# Reading a Mostly Acidic Surface with a Nanobody

## The surface in front of us

How do you hold a surface that offers acids, a little grease and a few exposed backbone groups, all close together? That is the chemical problem today. Our target is a (2Fe-2S)-binding protein from a Deltaproteobacteria bacterium, and our binder is a nanobody. The iron-sulfur cluster in proteins of this kind typically carries electrons.

Everything I describe, structures and outcomes alike, is computed rather than measured, and real binding may differ.

The target sequence: MPVRFHFPDGQECEVESYSQLNLLAHAQIAERSVQSRCGGHRECGTCRVRIESGKVNEPSAEELELLHRAGAAPGMRLACQVFPESADPAGQPVVVRVPGEKFVDARGKSRR

The starting nanobody: EVQLVESGGGLVQAGGSLRLSCVASGITFSNRALAWYRQPPGNERDWVATIKKDRTLLADSVKGRFTVSRDNAKNTLYLQMNSLEPEDTATYYCWDYRNIIWGQGTLVTVSS

Folding the sequences together gives this model.
Amino acid sequence: MPVRFHFPDGQECEVESYSQLNLLAHAQIAERSVQSRCGGHRECGTCRVRIESGKVNEPSAEELELLHRAGAAPGMRLACQVFPESADPAGQPVVVRVPGEKFVDARGKSRR
Amino acid sequence: EVQLVESGGGLVQAGGSLRLSCVASGITFSNRALAWYRQPPGNERDWVATIKKDRTLLADSVKGRFTVSRDNAKNTLYLQMNSLEPEDTATYYCWDYRNIIWGQGTLVTVSS
């Protein structure tokens, strides 16, 4: 099953899913980027994406705490913490919407 | 098909209590990460509480007043709300992190 990205410029990309790689890595394979100020270390909260469909890992308590401290909208996940689950032949692709807005780093340097 | 149905909302006076339920069909809740969100009138949805395996997380605004729990045998997620305040007025939704679905919501109105 692929990972399908919808970027804010209207472009769509598909990448073969690798369950051992997060969504930042999948975007890099597609030669696109998702913002990540901390480089994918679950520190900053800037790599927010919306998972529209497909099976992915459940968030850890630590990811949830960072998302909520950063004020993330419902349904958003940190791309650095999201891994597609193994493909099910009858399953759906993991569909990821990349927001166009730039997010403020949640580490002590942001207002909220 | 997967459905989430919230119930238990209503009009309650400040200081009162209310227990919300979210019943799932088409999936088994056992050990799944599930959440309550709320949408105050004219505002965006805010996170309230999450239950994941043997751990619960609560927003700071409701700590000490709300408790989240579930009954796996009944496929039901609960939100016990005590010491309600007018600021708790909102439509309350349950959320399934894995299937990426919302319920229809149940309205809670807290009068002063």
């Amino acid at each position: 099953m692929p990972v399908r990205f919808h970027f804010p410029d209207g472009q769509e990309c598909e990448v073969e899913s690798y369950s051992q790689l997060n969504l930042l890595a999948h975007a890099q394979i597609a030669e696109r980027s998702v913002q990540s100020r901390c480089g994918g270390h679950r520190e900053c909260g800037t790599c927010r994406v919306r998972i529209e469909s497909g099976k992915v890992n459940e968030p850890s308590a630590e990811e949830l705490e960072l998302l909520h401290r950063a004020g993330a909208a419902p349904g958003m996940r940190l791309a650095c913490q999201v891994f597609p689950e193994s493909a099910d032949p009858a399953g759906q692709p993991v569909v990821v919407r990349v927001p166009g807005e730039k997010f403020v780093d949640a580490r002590g340097k942001s207002r909220r | 098909e997967v459905q989430l149905v919230e119930s238990g909302g209503g009009l309650v006076q400040a200081g009162g209590s209310l227990r919300l339920s979210c019943v799932a069909s088409g999936i088994t809740f056992s050990n799944r990460a599930l959440a309550w969100y709320r949408q105050p009138p004219g505002n965006e949805r805010d996170w309230v509480a999450t239950i994941k395996k043997d751990r619960t997380l609560l927003a700071d605004s409701v700590k000490g007043r709300f408790t989240v729990s579930r009954d796996n045998a009944k496929n039901t997620l609960y939100l016990q709300m005590n010491s309600l305040e007018p600021e708790d007025t909102a439509t309350y939704y349950c959320w399934d992190y894995r299937n990426i679905i919302w319920g229809q919501g149940t309205l809670v109105t807290v009068s002063s």

Numbering simply runs along each chain, so these are not standard antibody numbers.

On the target, one helix presents Ala61, Glu62, Leu64, Glu65 and His68. Beside it lie a strand with Ile51 and Ser53, and loops carrying Lys55, Glu58, Pro59, Pro74 and Glu85. On the binder, the second loop faces the helix, while the third reaches across to the strand and Glu85. Each design below is compared with the template, meaning the best design so far.

## Facing the helix

What is modeled in this first design is p.Lys52Tyr, and it appears to impair binding to the target. In the template, the binder's Lys52, in the second loop, forms a salt bridge with target Glu58. Tyr52 has no reliably predicted placement. A likely reason is charge: tyrosine is neutral and cannot replace that salt bridge. The template stays as it is.

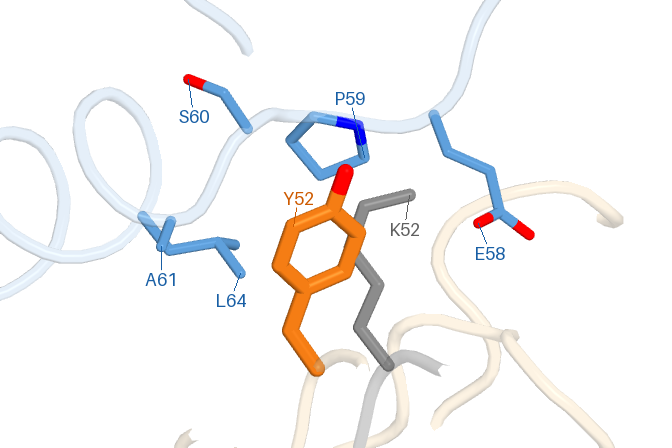
Close-up of p.Lys52Tyr, with the old side chain in gray, the new one in orange, and target residues Glu58, Pro59, Ser60, Ala61 and Leu64 in blue. Throughout, dashed lines are the polar contacts of just the one model drawn; the text counts only contacts that most of the models share.

Here is the call for p.Ala33Lys, p.Arg55Ala, p.Leu57Met and p.Ile100Val together: predicted binding is down. Before the changes, Ala33 hydrogen-bonds to Glu58 through its own backbone, and Arg55 rests on Ala61 while pairing with Glu62 and Glu65. Leu57 covers Leu64, and Ile100 sits against Ile51 and Glu52. None of the replacements is placed with confidence. Losing the positive charge of Arg55 may hurt beside two acids, but the four changes cannot be separated. The template is kept.

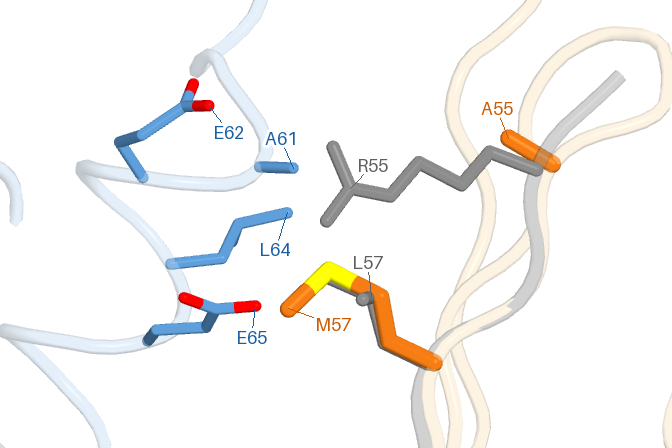
Close-up of p.Leu57Met and p.Arg55Ala, laid onto the earlier design's pose, with target residues Ala61, Glu62, Leu64 and Glu65.

## Across Pro59 and Leu64, out to Lys55

Curator note: with p.Tyr97Trp in place, the binder plausibly binds the target about the same. Tyr97, in the third loop, lies over target Pro59 and Leu64. Trp97 keeps both contacts and adds Gly75 and Arg77. Both side chains are large and aromatic, which may be why the exchange is tolerated; the extra contacts bring no predicted gain. The template does not change.

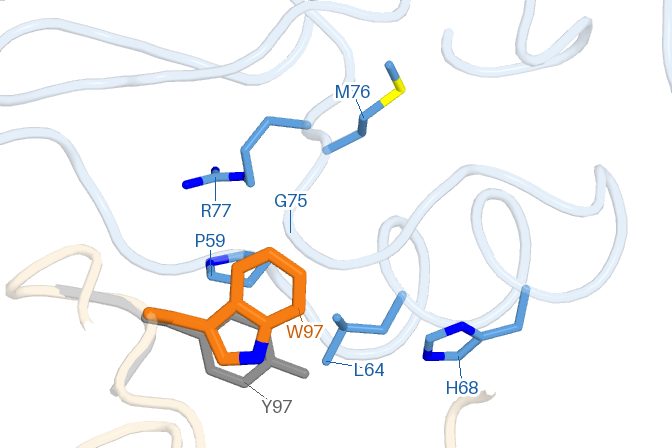
Close-up of p.Tyr97Trp, with target residues Pro59, Leu64, His68, Gly75, Met76 and Arg77.

What is modeled at the same position now is p.Tyr97Met, and it appears to impair binding to the target. The tyrosine's contacts with Pro59 and Leu64 give way to a methionine whose position is uncertain. Methionine is greasy but flexible and not aromatic, so it may cover this patch less firmly. Tyr97 remains in the template.

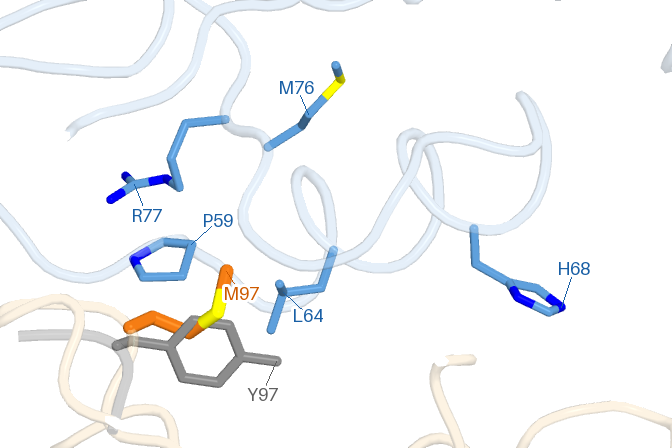
Close-up of p.Tyr97Met, with target residues Pro59, Leu64, His68, Met76 and Arg77.

Here is the call for p.Asn99Glu: predicted binding is about flat. Asn99, further along the third loop, hydrogen-bonds to target Lys55. Glu99 forms a salt bridge with that same lysine. Either side chain can satisfy Lys55, which probably explains the small difference. Asn99 stays.

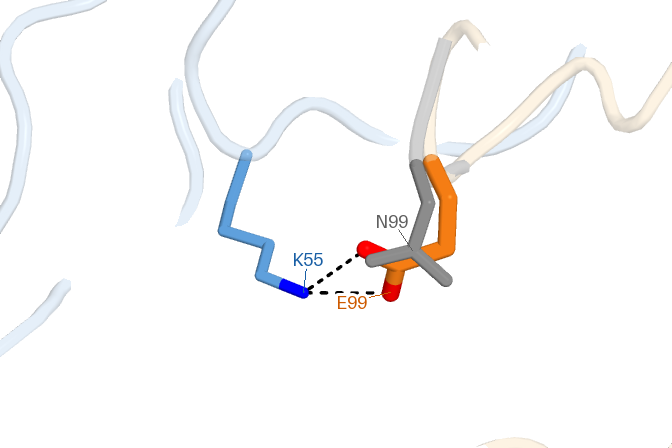
Close-up of p.Asn99Glu, with target residue Lys55.

Curator note: with p.Leu57Val in place, the binder plausibly binds the target worse. Leu57, in the second loop, covers target Leu64. Val57 has no dependable placement. Valine is just as apolar but shorter, so it may fill the space over the helix less well. The template keeps Leu57.

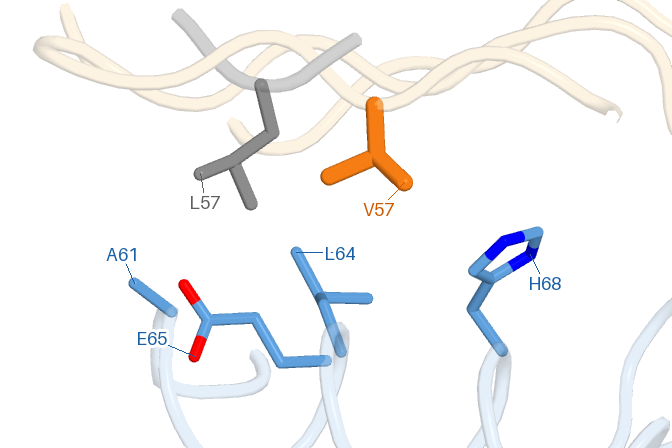
Close-up of p.Leu57Val, with target residues Ala61, Leu64, Glu65 and His68.

## Around Glu85

What is modeled in this design is p.Arg98Tyr, and it appears to enhance binding to the target by a large margin. Arg98, in the third loop, starts with a salt bridge to Glu85. Tyr98 gives up that charge pairing, hydrogen-bonds to Glu85 instead, and lies against Lys55, Glu58 and Glu85. Neighboring Ile100 also gains contact with Ser53. Tyrosine combines an aromatic face with a polar hydroxyl, which may suit this mixed patch better than charge alone. Tyr98 is carried forward.

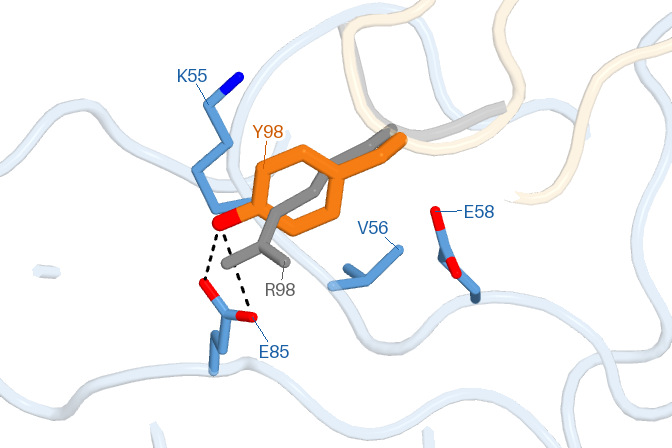
Close-up of p.Arg98Tyr, with target residues Lys55, Val56, Glu58 and Glu85.

Here is the call for p.Asn99Glu, now beside Tyr98: predicted binding is again about flat. The hydrogen bond to Lys55 once more becomes a salt bridge, while Ile100 loses its contact with Ser53. As before, both side chains appear able to serve Lys55. The template keeps Asn99.

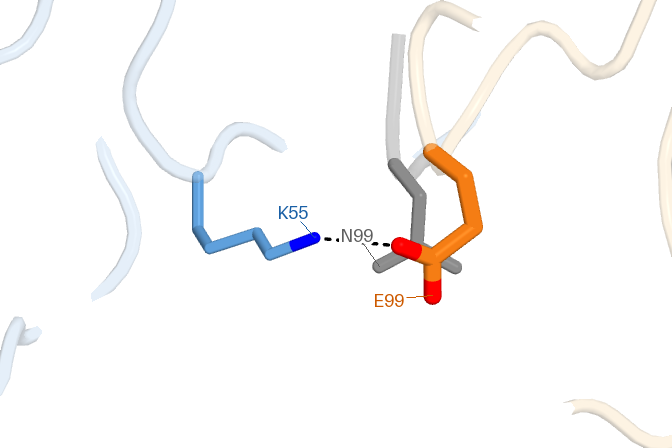
Close-up of p.Asn99Glu in the Tyr98 template, with target residue Lys55.

Curator note: with p.Arg32Lys, p.Arg55Lys, p.Leu57Ile and p.Tyr98Phe in place, the binder plausibly binds the target much worse. In the template, Arg32 pairs with Glu58, Arg55 with Glu62 and Glu65, and Leu57 touches Leu64 and Glu65. Tyr98 holds Glu85. All four new side chains lack a trustworthy position. Phenylalanine has no hydroxyl with which to hydrogen-bond to Glu85, a possible contributor, but the combination hides each change's share. The template is unchanged.

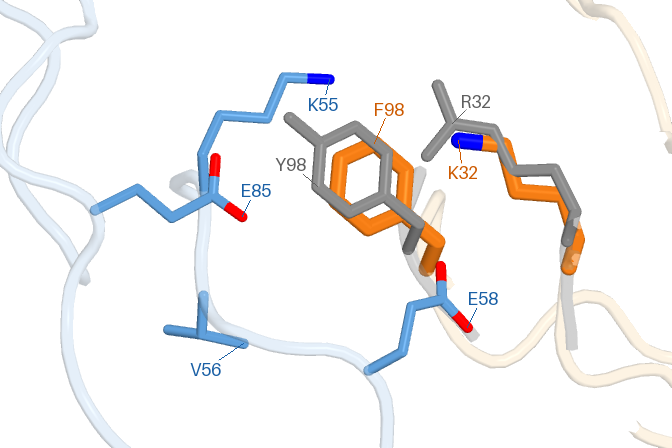
Close-up of p.Tyr98Phe and p.Arg32Lys, with target residues Lys55, Val56, Glu58 and Glu85.

## Along the Ile51 strand

What is modeled here is p.Ile100Arg, and it appears to enhance binding to the target. Ile100, near the end of the third loop, rests on Ile51 and Ser53. Arg100 keeps the contact with Ile51 and hydrogen-bonds to the backbone of Ile51 and Gly54. Elsewhere, Thr50 loses its contact with Leu64, and Asn99 its hydrogen bond to Lys55. Arginine is long and polar, so it can use backbone groups that isoleucine cannot; that plausibly outweighs the losses. Arg100 joins Tyr98 in the template.

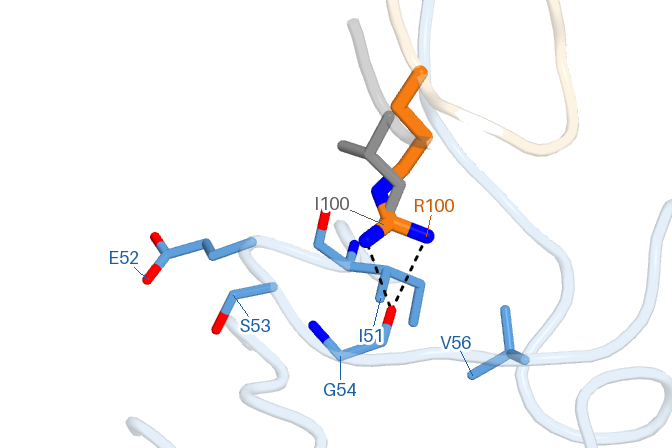
Close-up of p.Ile100Arg, with target residues Ile51, Glu52, Ser53, Gly54 and Val56.

Here is the call for p.Arg100Phe: predicted binding is far down. Phe100 touches Ile51, Ser53 and Val56, and both contacts lost in the previous design return. But the hydrogen bonds to the backbone of Ile51 and Gly54 go, as does the one from Trp47 to His68. Phenylalanine's side chain cannot hydrogen-bond as arginine's does, a likely part of the cost. Arg100 stays.

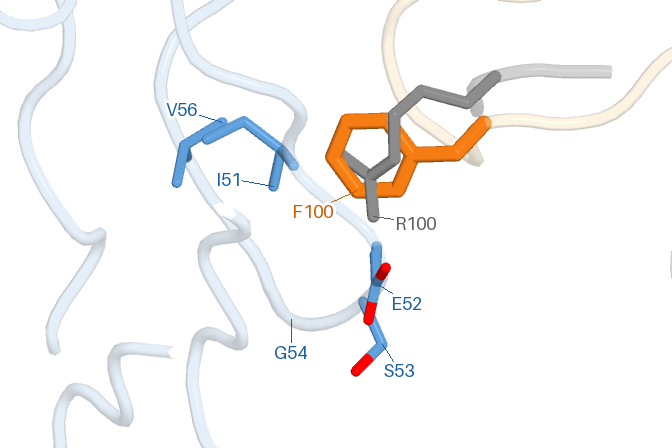
Close-up of p.Arg100Phe, with target residues Ile51, Glu52, Ser53, Gly54 and Val56.

## The Glu58 rim and its neighbors

Curator note: with p.Arg32Lys in place, the binder plausibly binds the target about the same. In this template Arg32, in the first loop, only grazes Glu58, and Lys32 does likewise. Tyr97 gains a hydrogen bond to His68. The positive charge is preserved at a marginal contact, which fits the flat result. The template keeps Arg32.

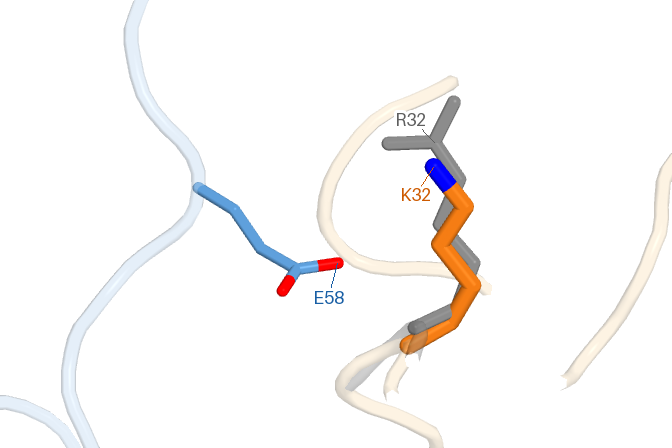
Close-up of p.Arg32Lys, with target residue Glu58.

What is modeled next is p.Leu57Ala, p.Tyr97Leu, p.Tyr98Ile and p.Arg100Thr together, and it appears to impair binding to the target severely. The template has Leu57 against Glu65, Tyr97 over Pro59 and Leu64, Tyr98 bonded to Glu85, and Arg100 on the strand backbone. No replacement has a clear predicted position. Both aromatic side chains disappear at once, which may matter, though no single change can be blamed. The template stands.

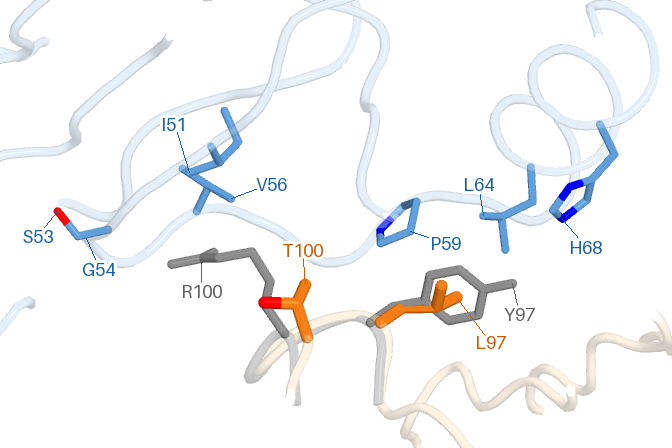
Close-up of p.Arg100Thr and p.Tyr97Leu, laid onto the earlier design's pose, with target residues Ile51, Ser53, Gly54, Val56, Pro59, Leu64 and His68.

Here is the call for p.Leu58Tyr: predicted binding is about flat. Leu58, in the second loop, has no lasting contact with the target, and neither does Tyr58. With no interaction to lose or gain, little change is unsurprising. Leu58 remains.

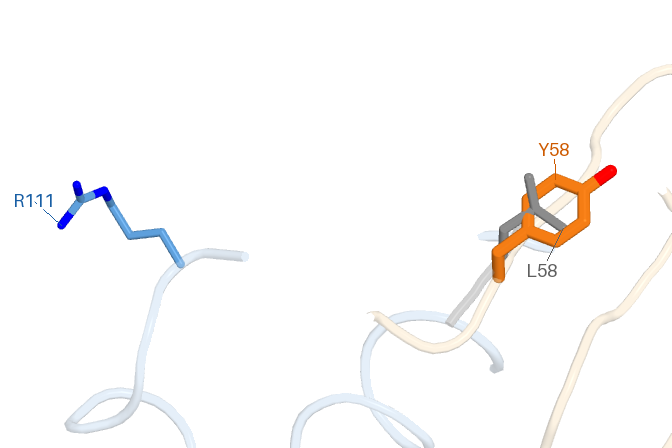
Close-up of p.Leu58Tyr, with target residue Arg111.

Curator note: with p.Arg32Tyr, p.Arg55Gln, p.Leu57Ile and p.Tyr98Ile in place, the binder plausibly binds the target much worse. Arg55 had paired with Glu62, Leu57 had touched Glu65, and Tyr98 had hydrogen-bonded to Glu85; Arg32 was marginal. The new side chains are all uncertainly placed. Glutamine is neutral and isoleucine cannot hydrogen-bond through its side chain, so polar losses may contribute, in unknown proportions. The template is retained.

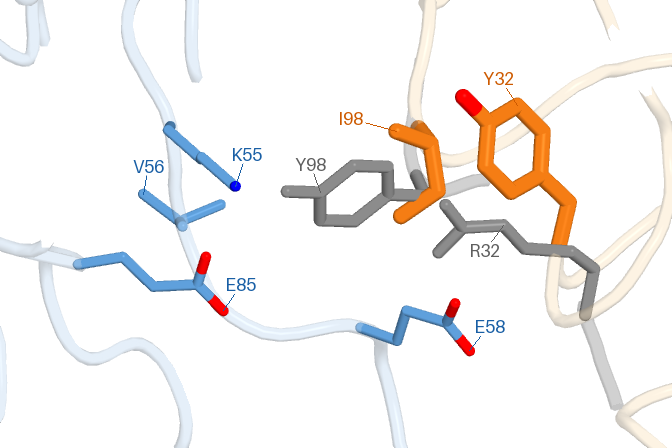
Close-up of p.Tyr98Ile and p.Arg32Tyr, with target residues Lys55, Val56, Glu58 and Glu85.

What is modeled now is p.Arg32Lys, p.Leu58Tyr, p.Tyr98Arg and p.Asn99Ser, and it appears to impair binding to the target. Arg98 restores a salt bridge to Glu85 and touches Glu58, replacing tyrosine's hydrogen bond and contacts. Ser99 loses a faint touch on Lys55, Ala33 loses packing against Glu58, and Arg100 gains Ser53. Losing the aromatic ring at 98 may weigh here, but the changes arrive together. Tyr98 stays.

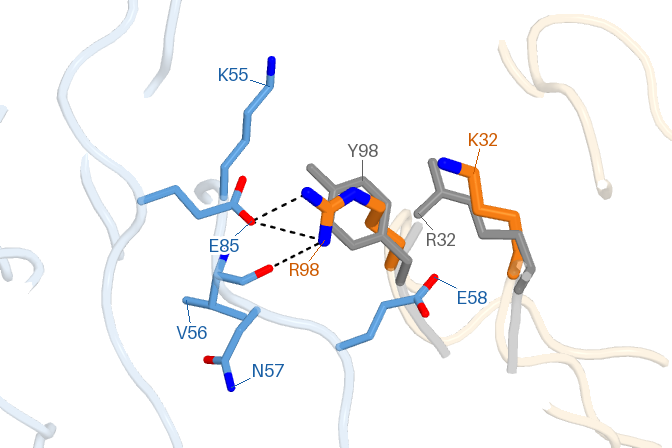
Close-up of p.Tyr98Arg and p.Arg32Lys, with target residues Lys55, Val56, Asn57, Glu58 and Glu85.

## Where the first and second loops meet the helix

Here is the call for p.Ala33Tyr: predicted binding is down. Tyr33 keeps the backbone hydrogen bond to Glu58, spreads over Pro59, Ser60, Ala61 and Leu64, and hydrogen-bonds to the backbone of Ala61. Meanwhile Trp47 loses its hydrogen bond to His68, and Lys52 its contact with Ser60. The side chain gains more than it visibly loses, so the contacts do not really explain the decline; tyrosine's bulk may disturb its neighbors. Ala33 remains.

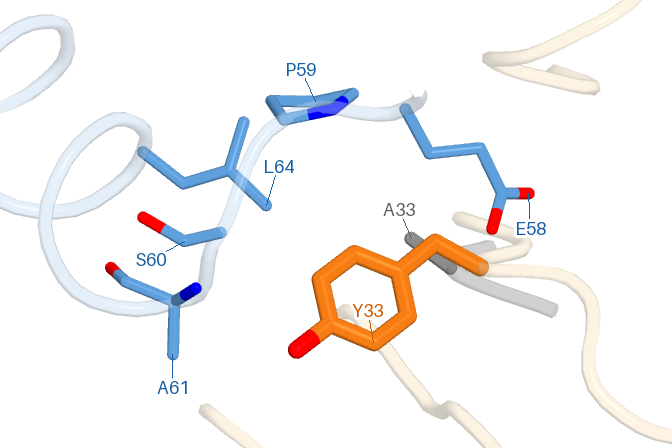
Close-up of p.Ala33Tyr, with target residues Glu58, Pro59, Ser60, Ala61 and Leu64.

Curator note: with p.Phe29Ile, p.Asn31Gly, p.Arg32Lys and p.Lys52Thr in place, the binder plausibly binds the target better. Lys52 had a salt bridge to Glu58, a hydrogen bond to the backbone of Pro59 and contact with Ser60; Thr52 rests on Ala61 instead. Leu57 also reaches Ala61, and Arg100 gains Ser53. Position 29 makes no steady contact, and 31 and 32 only brush Glu58. Small Thr52 may fit well beside Ala61, but the contacts do not settle which change helps. All four are carried forward.

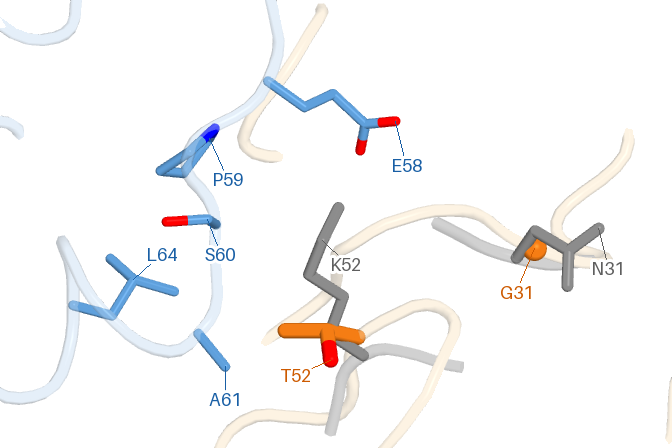
Close-up of p.Lys52Thr and p.Asn31Gly, with target residues Glu58, Pro59, Ser60, Ala61 and Leu64.

## The assembled interface

This is the best design overall, predicted to bind far better than the starting nanobody. It combines Ile29, Gly31, Lys32, Thr52, Tyr98 and Arg100.

The final nanobody: EVQLVESGGGLVQAGGSLRLSCVASGITISGKALAWYRQPPGNERDWVATITKDRTLLADSVKGRFTVSRDNAKNTLYLQMNSLEPEDTATYYCWDYYNRIWGQGTLVTVSS

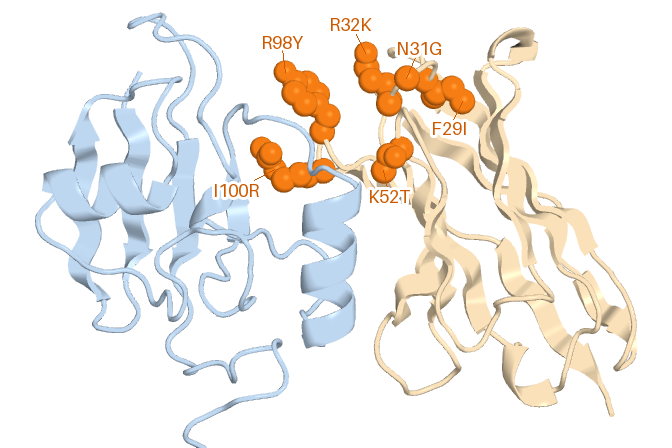
The whole final complex, with the target in pale blue, the binder in pale orange, and side chains that differ from the start as orange spheres.

## What this target wants from a binder

The predictions favor a third loop that mixes aromatic and polar chemistry. At 98, they favor tyrosine, which touches Lys55 and Glu58 and hydrogen-bonds to Glu85; arginine does less well there at the start. At 100, they favor arginine, able to reach the backbone of Ile51 and Gly54, over isoleucine or phenylalanine. At 97, a large aromatic suits Pro59 and Leu64: tyrosine and tryptophan score alike, methionine worse.

Facing the helix, keep leucine at 57, since valine alone is predicted to weaken binding. Arg55 is well matched to Glu62 and Glu65, though its replacements were only tried in company. Keep 33 small: its backbone already serves Glu58, and tyrosine there is unfavorable. At 52, tyrosine is disfavored, while threonine is acceptable within a group of changes, so the lysine salt bridge is not indispensable.

Positions 32, 58 and 99 look forgiving: lysine, tyrosine and glutamate, respectively, each leave the prediction about level when tried alone. Above all, avoid judging a change by how much surface it touches. Phe100 and Tyr33 both gain contacts, yet both are predicted to bind worse.